# Side-chain replacements in an antibody Fv modelled against BolA

Target, cell division protein BolA from Gammaproteobacteria: MNKPEIAPIDHADITQRIVEQLPGAEVDVEGEDCNATVTVISDRFEGLASVKRQQMVLAGFADVLASGRLHALSVKPYTLAEWNERHTNLVQISL

Starting antibody Fv: VH: EVQLVQSGAEVKKPGSSVKVSCKASGGSFIDLSISWVRQAPGQGLEWMGGYDDNFDTTNYAQKFQGRVTITADESTSTAYMELSSLRSEDTAVYYCARQRPVVFSSDGRYRWLIDYWGQGTLVTVSS VL: DIQMTQSPSSLSASVGDRVTITCRASQSIGSALNWYQQKPGKAPKLLIYDASYLQSGVPSRFSGSGSGTDFTLTISSLQPEDFATYYCQQDYSLPLTFGQGTKLEIK

The site spans BolA strands and neighboring helices. Heavy CDR-H3 pairs its backbone with target His71 and Leu73, light CDR-L2 also meets His71, and heavy Asp53 and Glu74 form salt bridges with target Arg86. All structures and outcomes here come from prediction, and none from experiment.

Each design is compared with the template, the best design up to that point. Binder residues are labelled heavy or light and numbered sequentially along each chain; unlabelled contact partners belong to BolA.

## Heavy Lys102 and Thr104

The first design puts lysine in place of heavy Val102, which packs against Ala72, and threonine in place of heavy Phe104, which covers His71 and Ala72. Predicted binding is reduced, and no reliable pose emerges. Added charge or lost aromatic surface may disturb this compact patch.

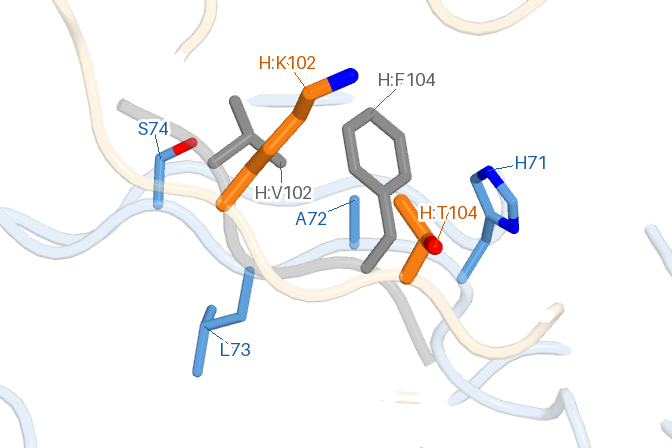
Heavy Lys102 and Thr104 near His71 and Ala72, with old side chains gray, new ones orange and target residues blue. Dashes in these pictures mark polar contacts in a single prediction; the description keeps to bonds found in a majority of the models.

## Heavy Gln110 and light Gln53

Glutamine goes in place of heavy Tyr110, which hydrogen-bonds and packs with Gln54, and of light Tyr53, which contacts Cys34 and hydrogen-bonds to His71. The design scores below the template. Its pose is uncertain, but glutamine plausibly offers less packing surface than the rings.

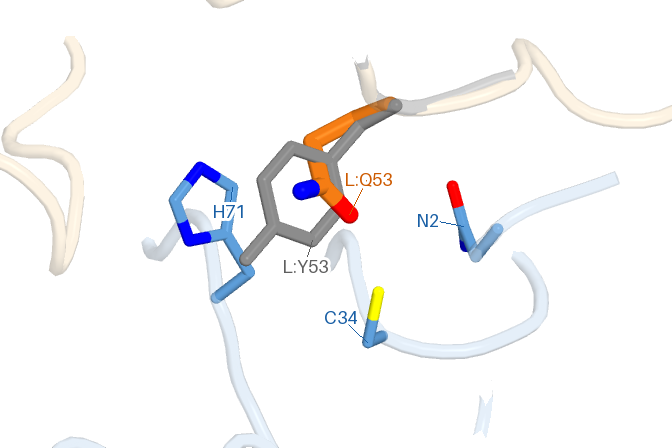
Light Gln53 overlaid on the template's pose, near Cys34 and His71.

## Heavy Thr28 and light Leu49

Threonine stands in place of heavy Ser28, which grazes Val91, and leucine in place of light Tyr49, which lies against Asn35. Predicted binding is essentially unchanged. Neither new residue holds a contact, and light Tyr53 loses its hydrogen bond to His71, so these interactions seem dispensable here.

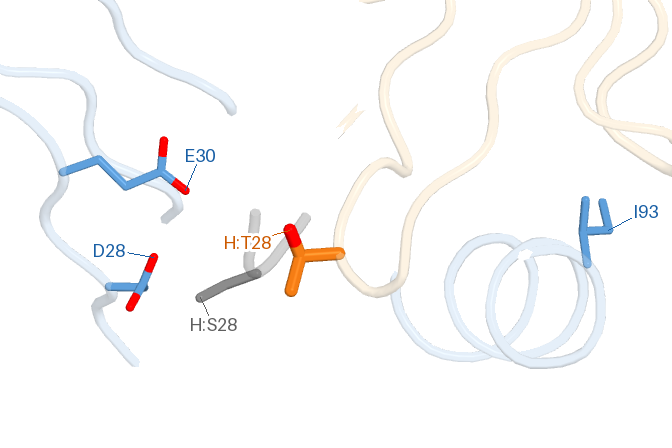
Heavy Thr28 near Asp28, Glu30 and Ile93.

## Heavy Gln100 and light Arg53

This design has glutamine in place of heavy Arg100, a hydrogen-bond donor to Asn35 and Thr37, and arginine in place of light Tyr53 beside Cys34 and His71. It underperforms in silico and cannot be placed with confidence. Glutamine may lack the reach to bridge both partners, although the light replacement could equally be responsible.

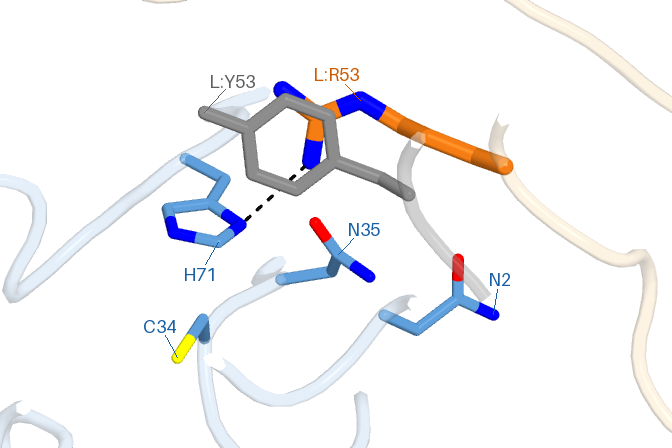
Light Arg53 near Cys34, Asn35 and His71.

## Heavy Val27, Ile29 and Asn53, and light Arg54

Valine goes in place of heavy Gly27, isoleucine in place of heavy Phe29, asparagine in place of heavy Asp53 and arginine in place of light Leu54. Of these, only the aspartate has a steady contact, its salt bridge with Arg86. The set is computed to be unfavorable and leaves the pose unresolved. Neutralizing that charge is one possible cause.

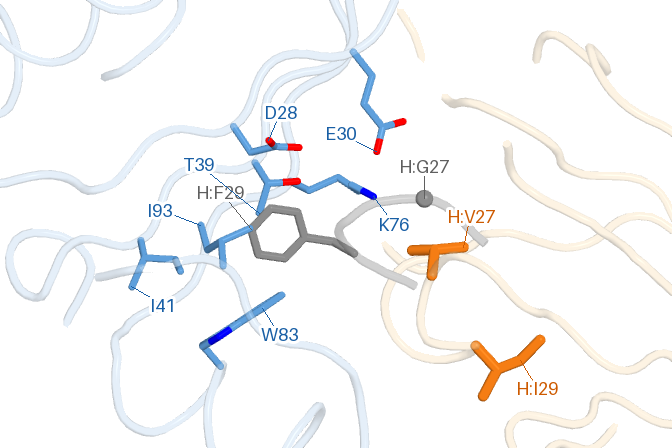
Heavy Val27 and Ile29 overlaid on the template's pose, near Glu30, Thr39 and Trp83.

## Heavy Ala27 and Leu55

Alanine in place of heavy Gly27, which has no regular partner, accompanies leucine in place of heavy Phe55, which packs against Ser50. The design scores level with the template. The alanine stays unengaged and the leucine only brushes Ser50, suggesting that the ring contributes little.

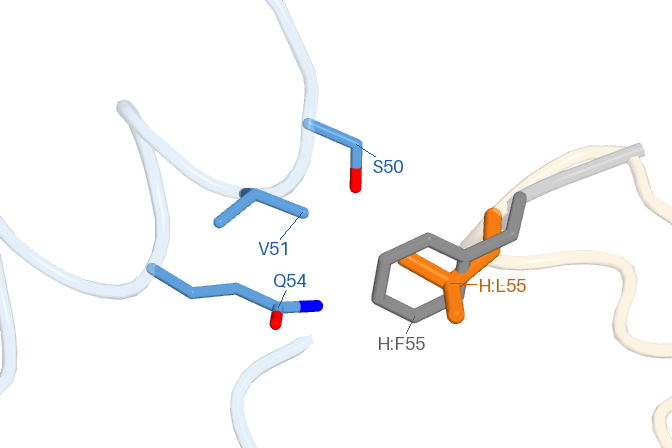
Heavy Leu55 near Ser50, Val51 and Gln54.

## Heavy Asn29 and Met30, and light Leu50 and Trp53

The heavy chain receives asparagine in place of the unengaged Phe29 and methionine in place of Ile30, which contacts Leu90. The light chain receives leucine in place of Asp50 and tryptophan in place of Tyr53, both hydrogen-bonded to His71. The combination is predicted to destabilize the complex. No dependable pose results, though removing both polar partners of His71 may contribute.

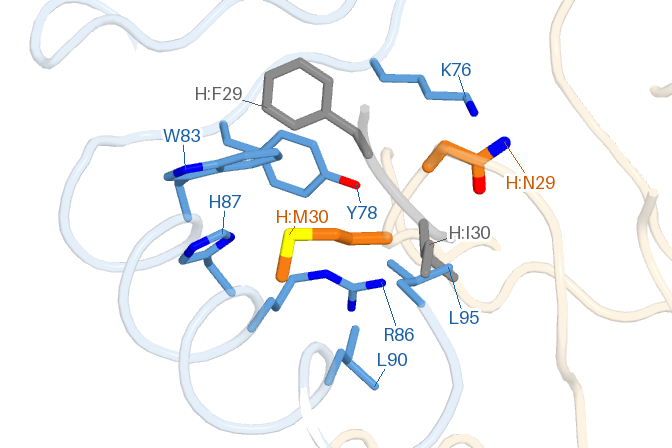
Heavy Asn29 and Met30 near Trp83, Arg86 and Leu90.

## Light Phe49 and Arg53

Phenylalanine goes in place of light Tyr49, next to Asn35, and arginine in place of light Tyr53, next to Cys34 and His71. Predicted binding falls, with no settled pose. Because leucine is tolerated at light position 49, suspicion rests more on the arginine, which may pack poorly against His71.

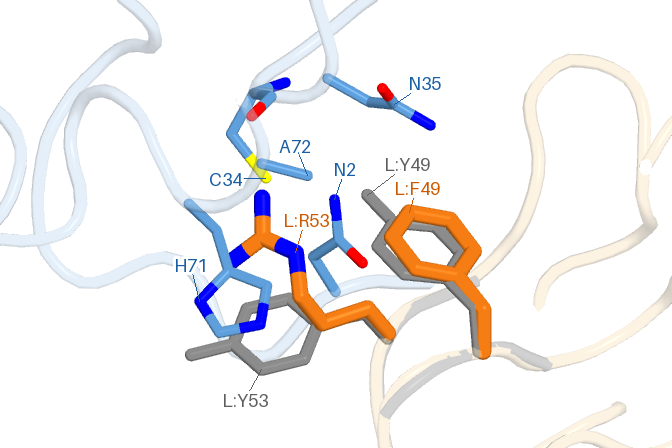
Light Phe49 and Arg53 overlaid on the template's pose, near Asn35 and His71.

## Heavy Ser29 and Asp101

Serine stands in place of heavy Phe29, which lacks a steady contact, and aspartate in place of heavy Pro101, whose backbone hydrogen-bonds to Ser74. The design outperforms the template in silico, and both replacements are carried forward. The serine hydrogen-bonds to Thr39 and Lys76 and packs against Thr39 and Trp83. The backbone bond survives, and heavy Arg100 now also reaches Ser74. A small polar residue may let CDR-H1 approach more closely, but the two effects are not separated.

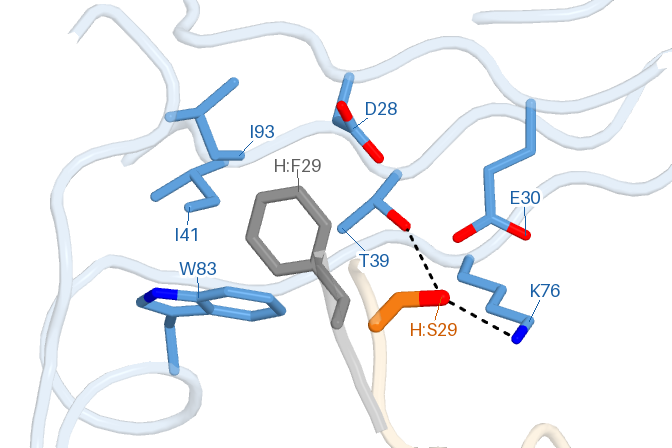
Heavy Ser29 near Thr39, Lys76 and Trp83.

## Heavy Tyr104 and Ile110

Tyrosine goes in place of heavy Phe104, over His71 and Ala72, and isoleucine in place of heavy Tyr110, which is bonded to Gln54. The pair is computed to be favorable and enters the template. The new tyrosine preserves the ring's packing, while the isoleucine has no consistent partner. These contacts do not explain the gain.

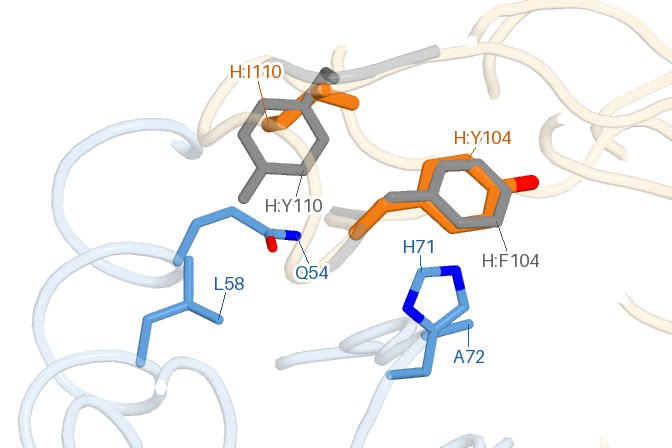
Heavy Tyr104 and Ile110 near Gln54, Leu58, His71 and Ala72.

## Heavy Gln28, Trp31 and Gln54, and light Thr50

Glutamine goes in place of heavy Ser28, now hydrogen-bonded to Glu30, and of heavy Asn54, which shares a backbone hydrogen bond with Ser50. Tryptophan goes in place of heavy Asp31, against Lys76, and threonine in place of light Asp50, bonded to His71. The design scores far below the template.

Heavy Gln28 merely packs against Glu30, heavy Trp31 and Gln54 both touch Lys76, and the tryptophan also meets Arg86. Light Thr50 disengages, light Tyr49 takes up His71, and heavy Arg100 loses Ser74. Exchanging hydrogen bonds for bulk probably suits this polar surface poorly.

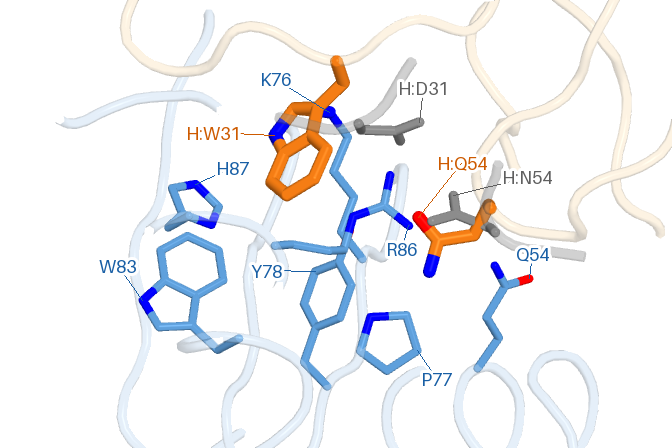
Heavy Trp31 and Gln54 near Lys76, Tyr78 and Arg86.

## Heavy Asn55 and Gln111

Asparagine stands in place of heavy Phe55, now packed against Ser50 and Val51, and glutamine in place of heavy Arg111, which has no steady contact. Predicted binding is reduced. The asparagine barely reaches either partner, and the glutamine remains unengaged. Thinner packing or an indirect effect on CDR-H3 could account for the loss.

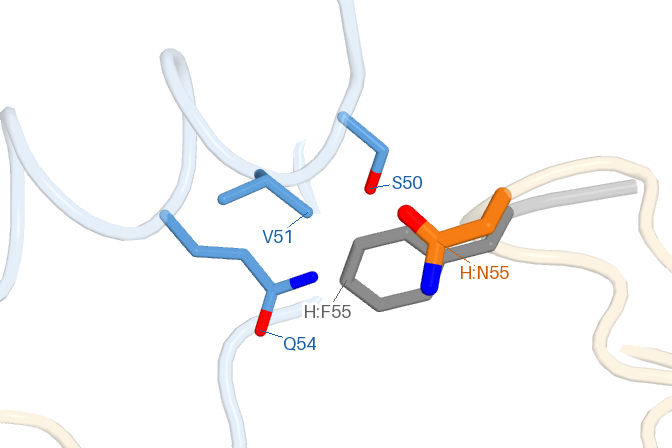
Heavy Asn55 near Ser50, Val51 and Gln54.

## Heavy Ser100 and light Asn53

Serine goes in place of heavy Arg100, which bonds to Asn35, Thr37 and Ser74, and asparagine in place of light Tyr53, which packs and bonds with His71. The pair is predicted to destabilize the complex strongly. The asparagine keeps both His71 interactions, but the serine holds no contact. The pose shifts, and heavy Asp31 leaves Lys76. Loss of the arginine's network is the likelier cause.

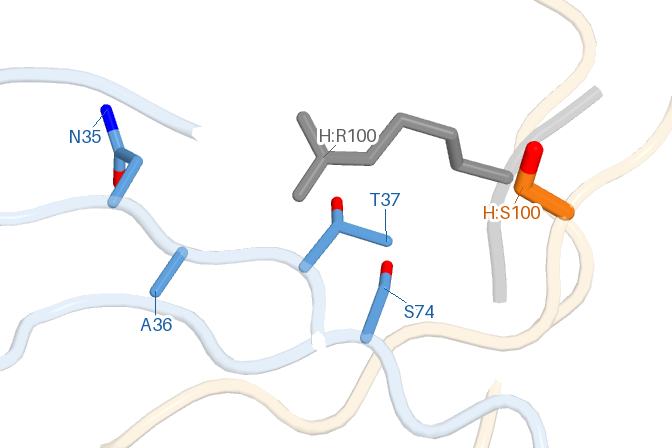
Heavy Ser100 near Asn35, Thr37 and Ser74.

## Heavy Phe54 and light Gln52

This design has phenylalanine in place of heavy Asn54, with its backbone hydrogen bond to Ser50, and glutamine in place of the unengaged light Ser52. It underperforms in silico. The ring packs against Ser50 and Pro77 without that bond, and the glutamine finds no partner. A rigid aromatic group may fit this spot awkwardly.

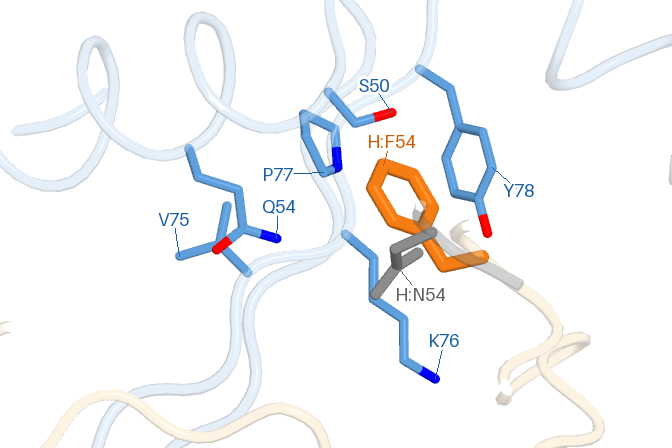
Heavy Phe54 near Ser50, Lys76 and Pro77.

## Heavy Met102 and light Ser49

Methionine goes in place of heavy Val102, against Ala72, and serine in place of light Tyr49, now hydrogen-bonded to Asn35. Predicted binding is sharply reduced. The methionine extends to Ser74, and the serine loses contact. Although heavy Asp31 gains a salt bridge with Lys76, heavy Arg100 loses its bonds to Asn35 and Ser74, and heavy Ser105 loses one to His71. The longer side chain may crowd this network, or the serine may leave it unsupported.

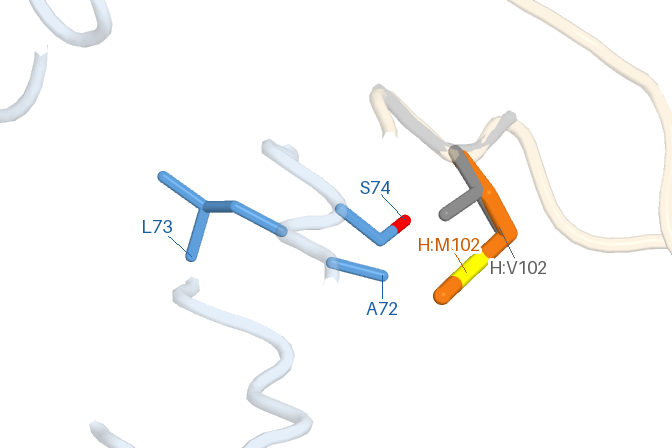
Heavy Met102 near Ala72, Leu73 and Ser74.

## Heavy Leu54, Asn55, Gly106 and Pro108

Leucine goes in place of heavy Asn54, bonded to Ser50, and asparagine in place of heavy Phe55, against Ser50 and Val51. Glycine goes in place of heavy Ser106, which grazes His71, and proline in place of the unengaged heavy Gly108. Predicted binding is improved, and all four join the template.

The leucine lightly touches Ser50, Gln54 and the stretch from Val75 to Tyr78, while the asparagine skims Ser50 and Val51. Heavy Asp101 gains a hydrogen bond to Gln54. Glycine and proline make no steady contact but may reshape CDR-H3 favorably. Heavy Asn55 also occurs in a design that scores below its template, so its effect may depend on its companions.

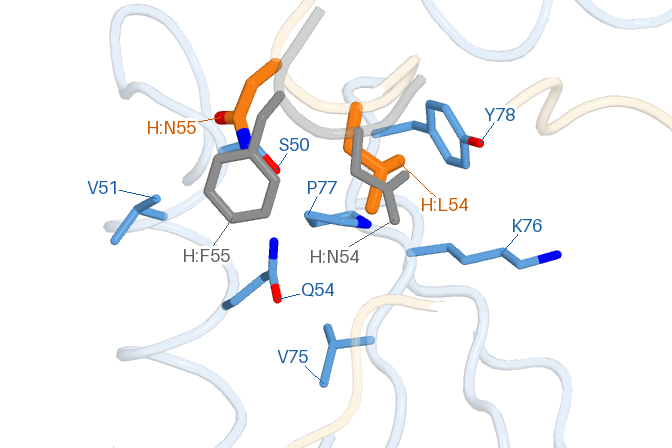
Heavy Leu54 and Asn55 near Ser50, Val51, Gln54 and Pro77.

## Heavy Phe55, Lys100, Phe104 and Tyr110

Phenylalanine returns in place of heavy Asn55, near Ser50 and Val51, and of heavy Tyr104, over His71 and Ala72. Tyrosine returns in place of heavy Ile110, now against Val51. Lysine goes in place of heavy Arg100, bonded to Asn35, Thr37 and Ser74. The design is computed to be strongly unfavorable.

All three rings pack against the target, but the lysine only brushes the arginine's partners. Heavy Asp101 also loses its bond to Gln54, and heavy Ser105 loses one to His71. Charge alone apparently cannot reproduce arginine's branched hydrogen bonding, though the reversions may share the blame.

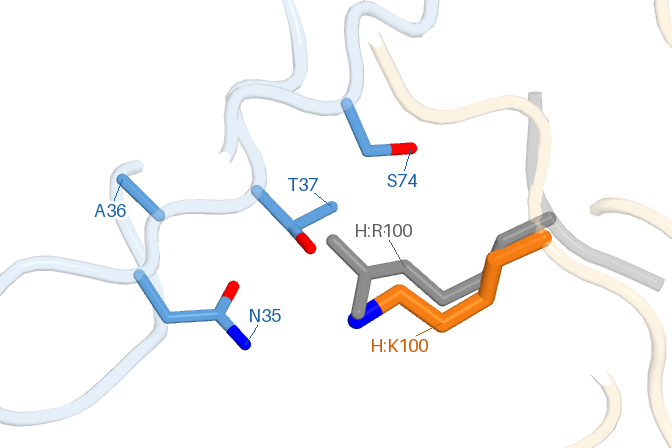
Heavy Lys100 near Asn35, Thr37 and Ser74.

## Heavy Ser29, Leu54, Asn55, Asp101, Tyr104, Gly106, Pro108 and Ile110

The best design overall carries these replacements and the original light chain. It scores far above the start, and its predicted interface is moderately confident.

Final sequence: VH: EVQLVQSGAEVKKPGSSVKVSCKASGGSSIDLSISWVRQAPGQGLEWMGGYDDLNDTTNYAQKFQGRVTITADESTSTAYMELSSLRSEDTAVYYCARQRDVVYSGDPRIRWLIDYWGQGTLVTVSS VL: DIQMTQSPSSLSASVGDRVTITCRASQSIGSALNWYQQKPGKAPKLLIYDASYLQSGVPSRFSGSGSGTDFTLTISSLQPEDFATYYCQQDYSLPLTFGQGTKLEIK

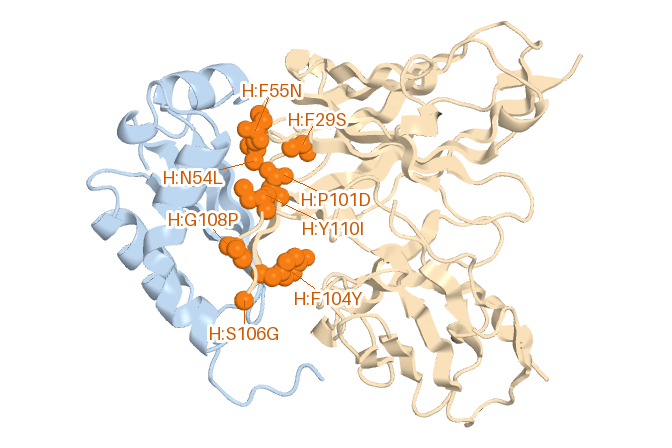
The whole final complex, with BolA pale blue, the Fv pale orange and side chains that differ from the start as orange spheres.

The predictions favor a CDR-H3 that lies along the target from His71 to Ser74. Heavy Val103 and Ser105 pair with its backbone while packing against Leu58 and Leu65, respectively. A compact valine at heavy 102 and an aromatic ring at heavy 104 cover Ala72. Heavy Arg100 bridges Asn35, Thr37 and Ser74, and heavy Asp101 bonds to Gln54.

Around this core, the favored arrangement keeps light Asp50 and Tyr53 at His71, acidic heavy Asp53 and Glu74 at Arg86, and hydrophobic heavy Ile30 against Tyr78, Trp83 and Arg86. Serine at heavy 29 accompanies a predicted gain, although its contacts do not persist in the final model.

The predictions discourage replacing heavy Arg100, lengthening heavy Val102, altering light Asp50 or Tyr53, and adding large rings at heavy 31 or 54. Since every design combines replacements, these preferences for individual positions remain inferences.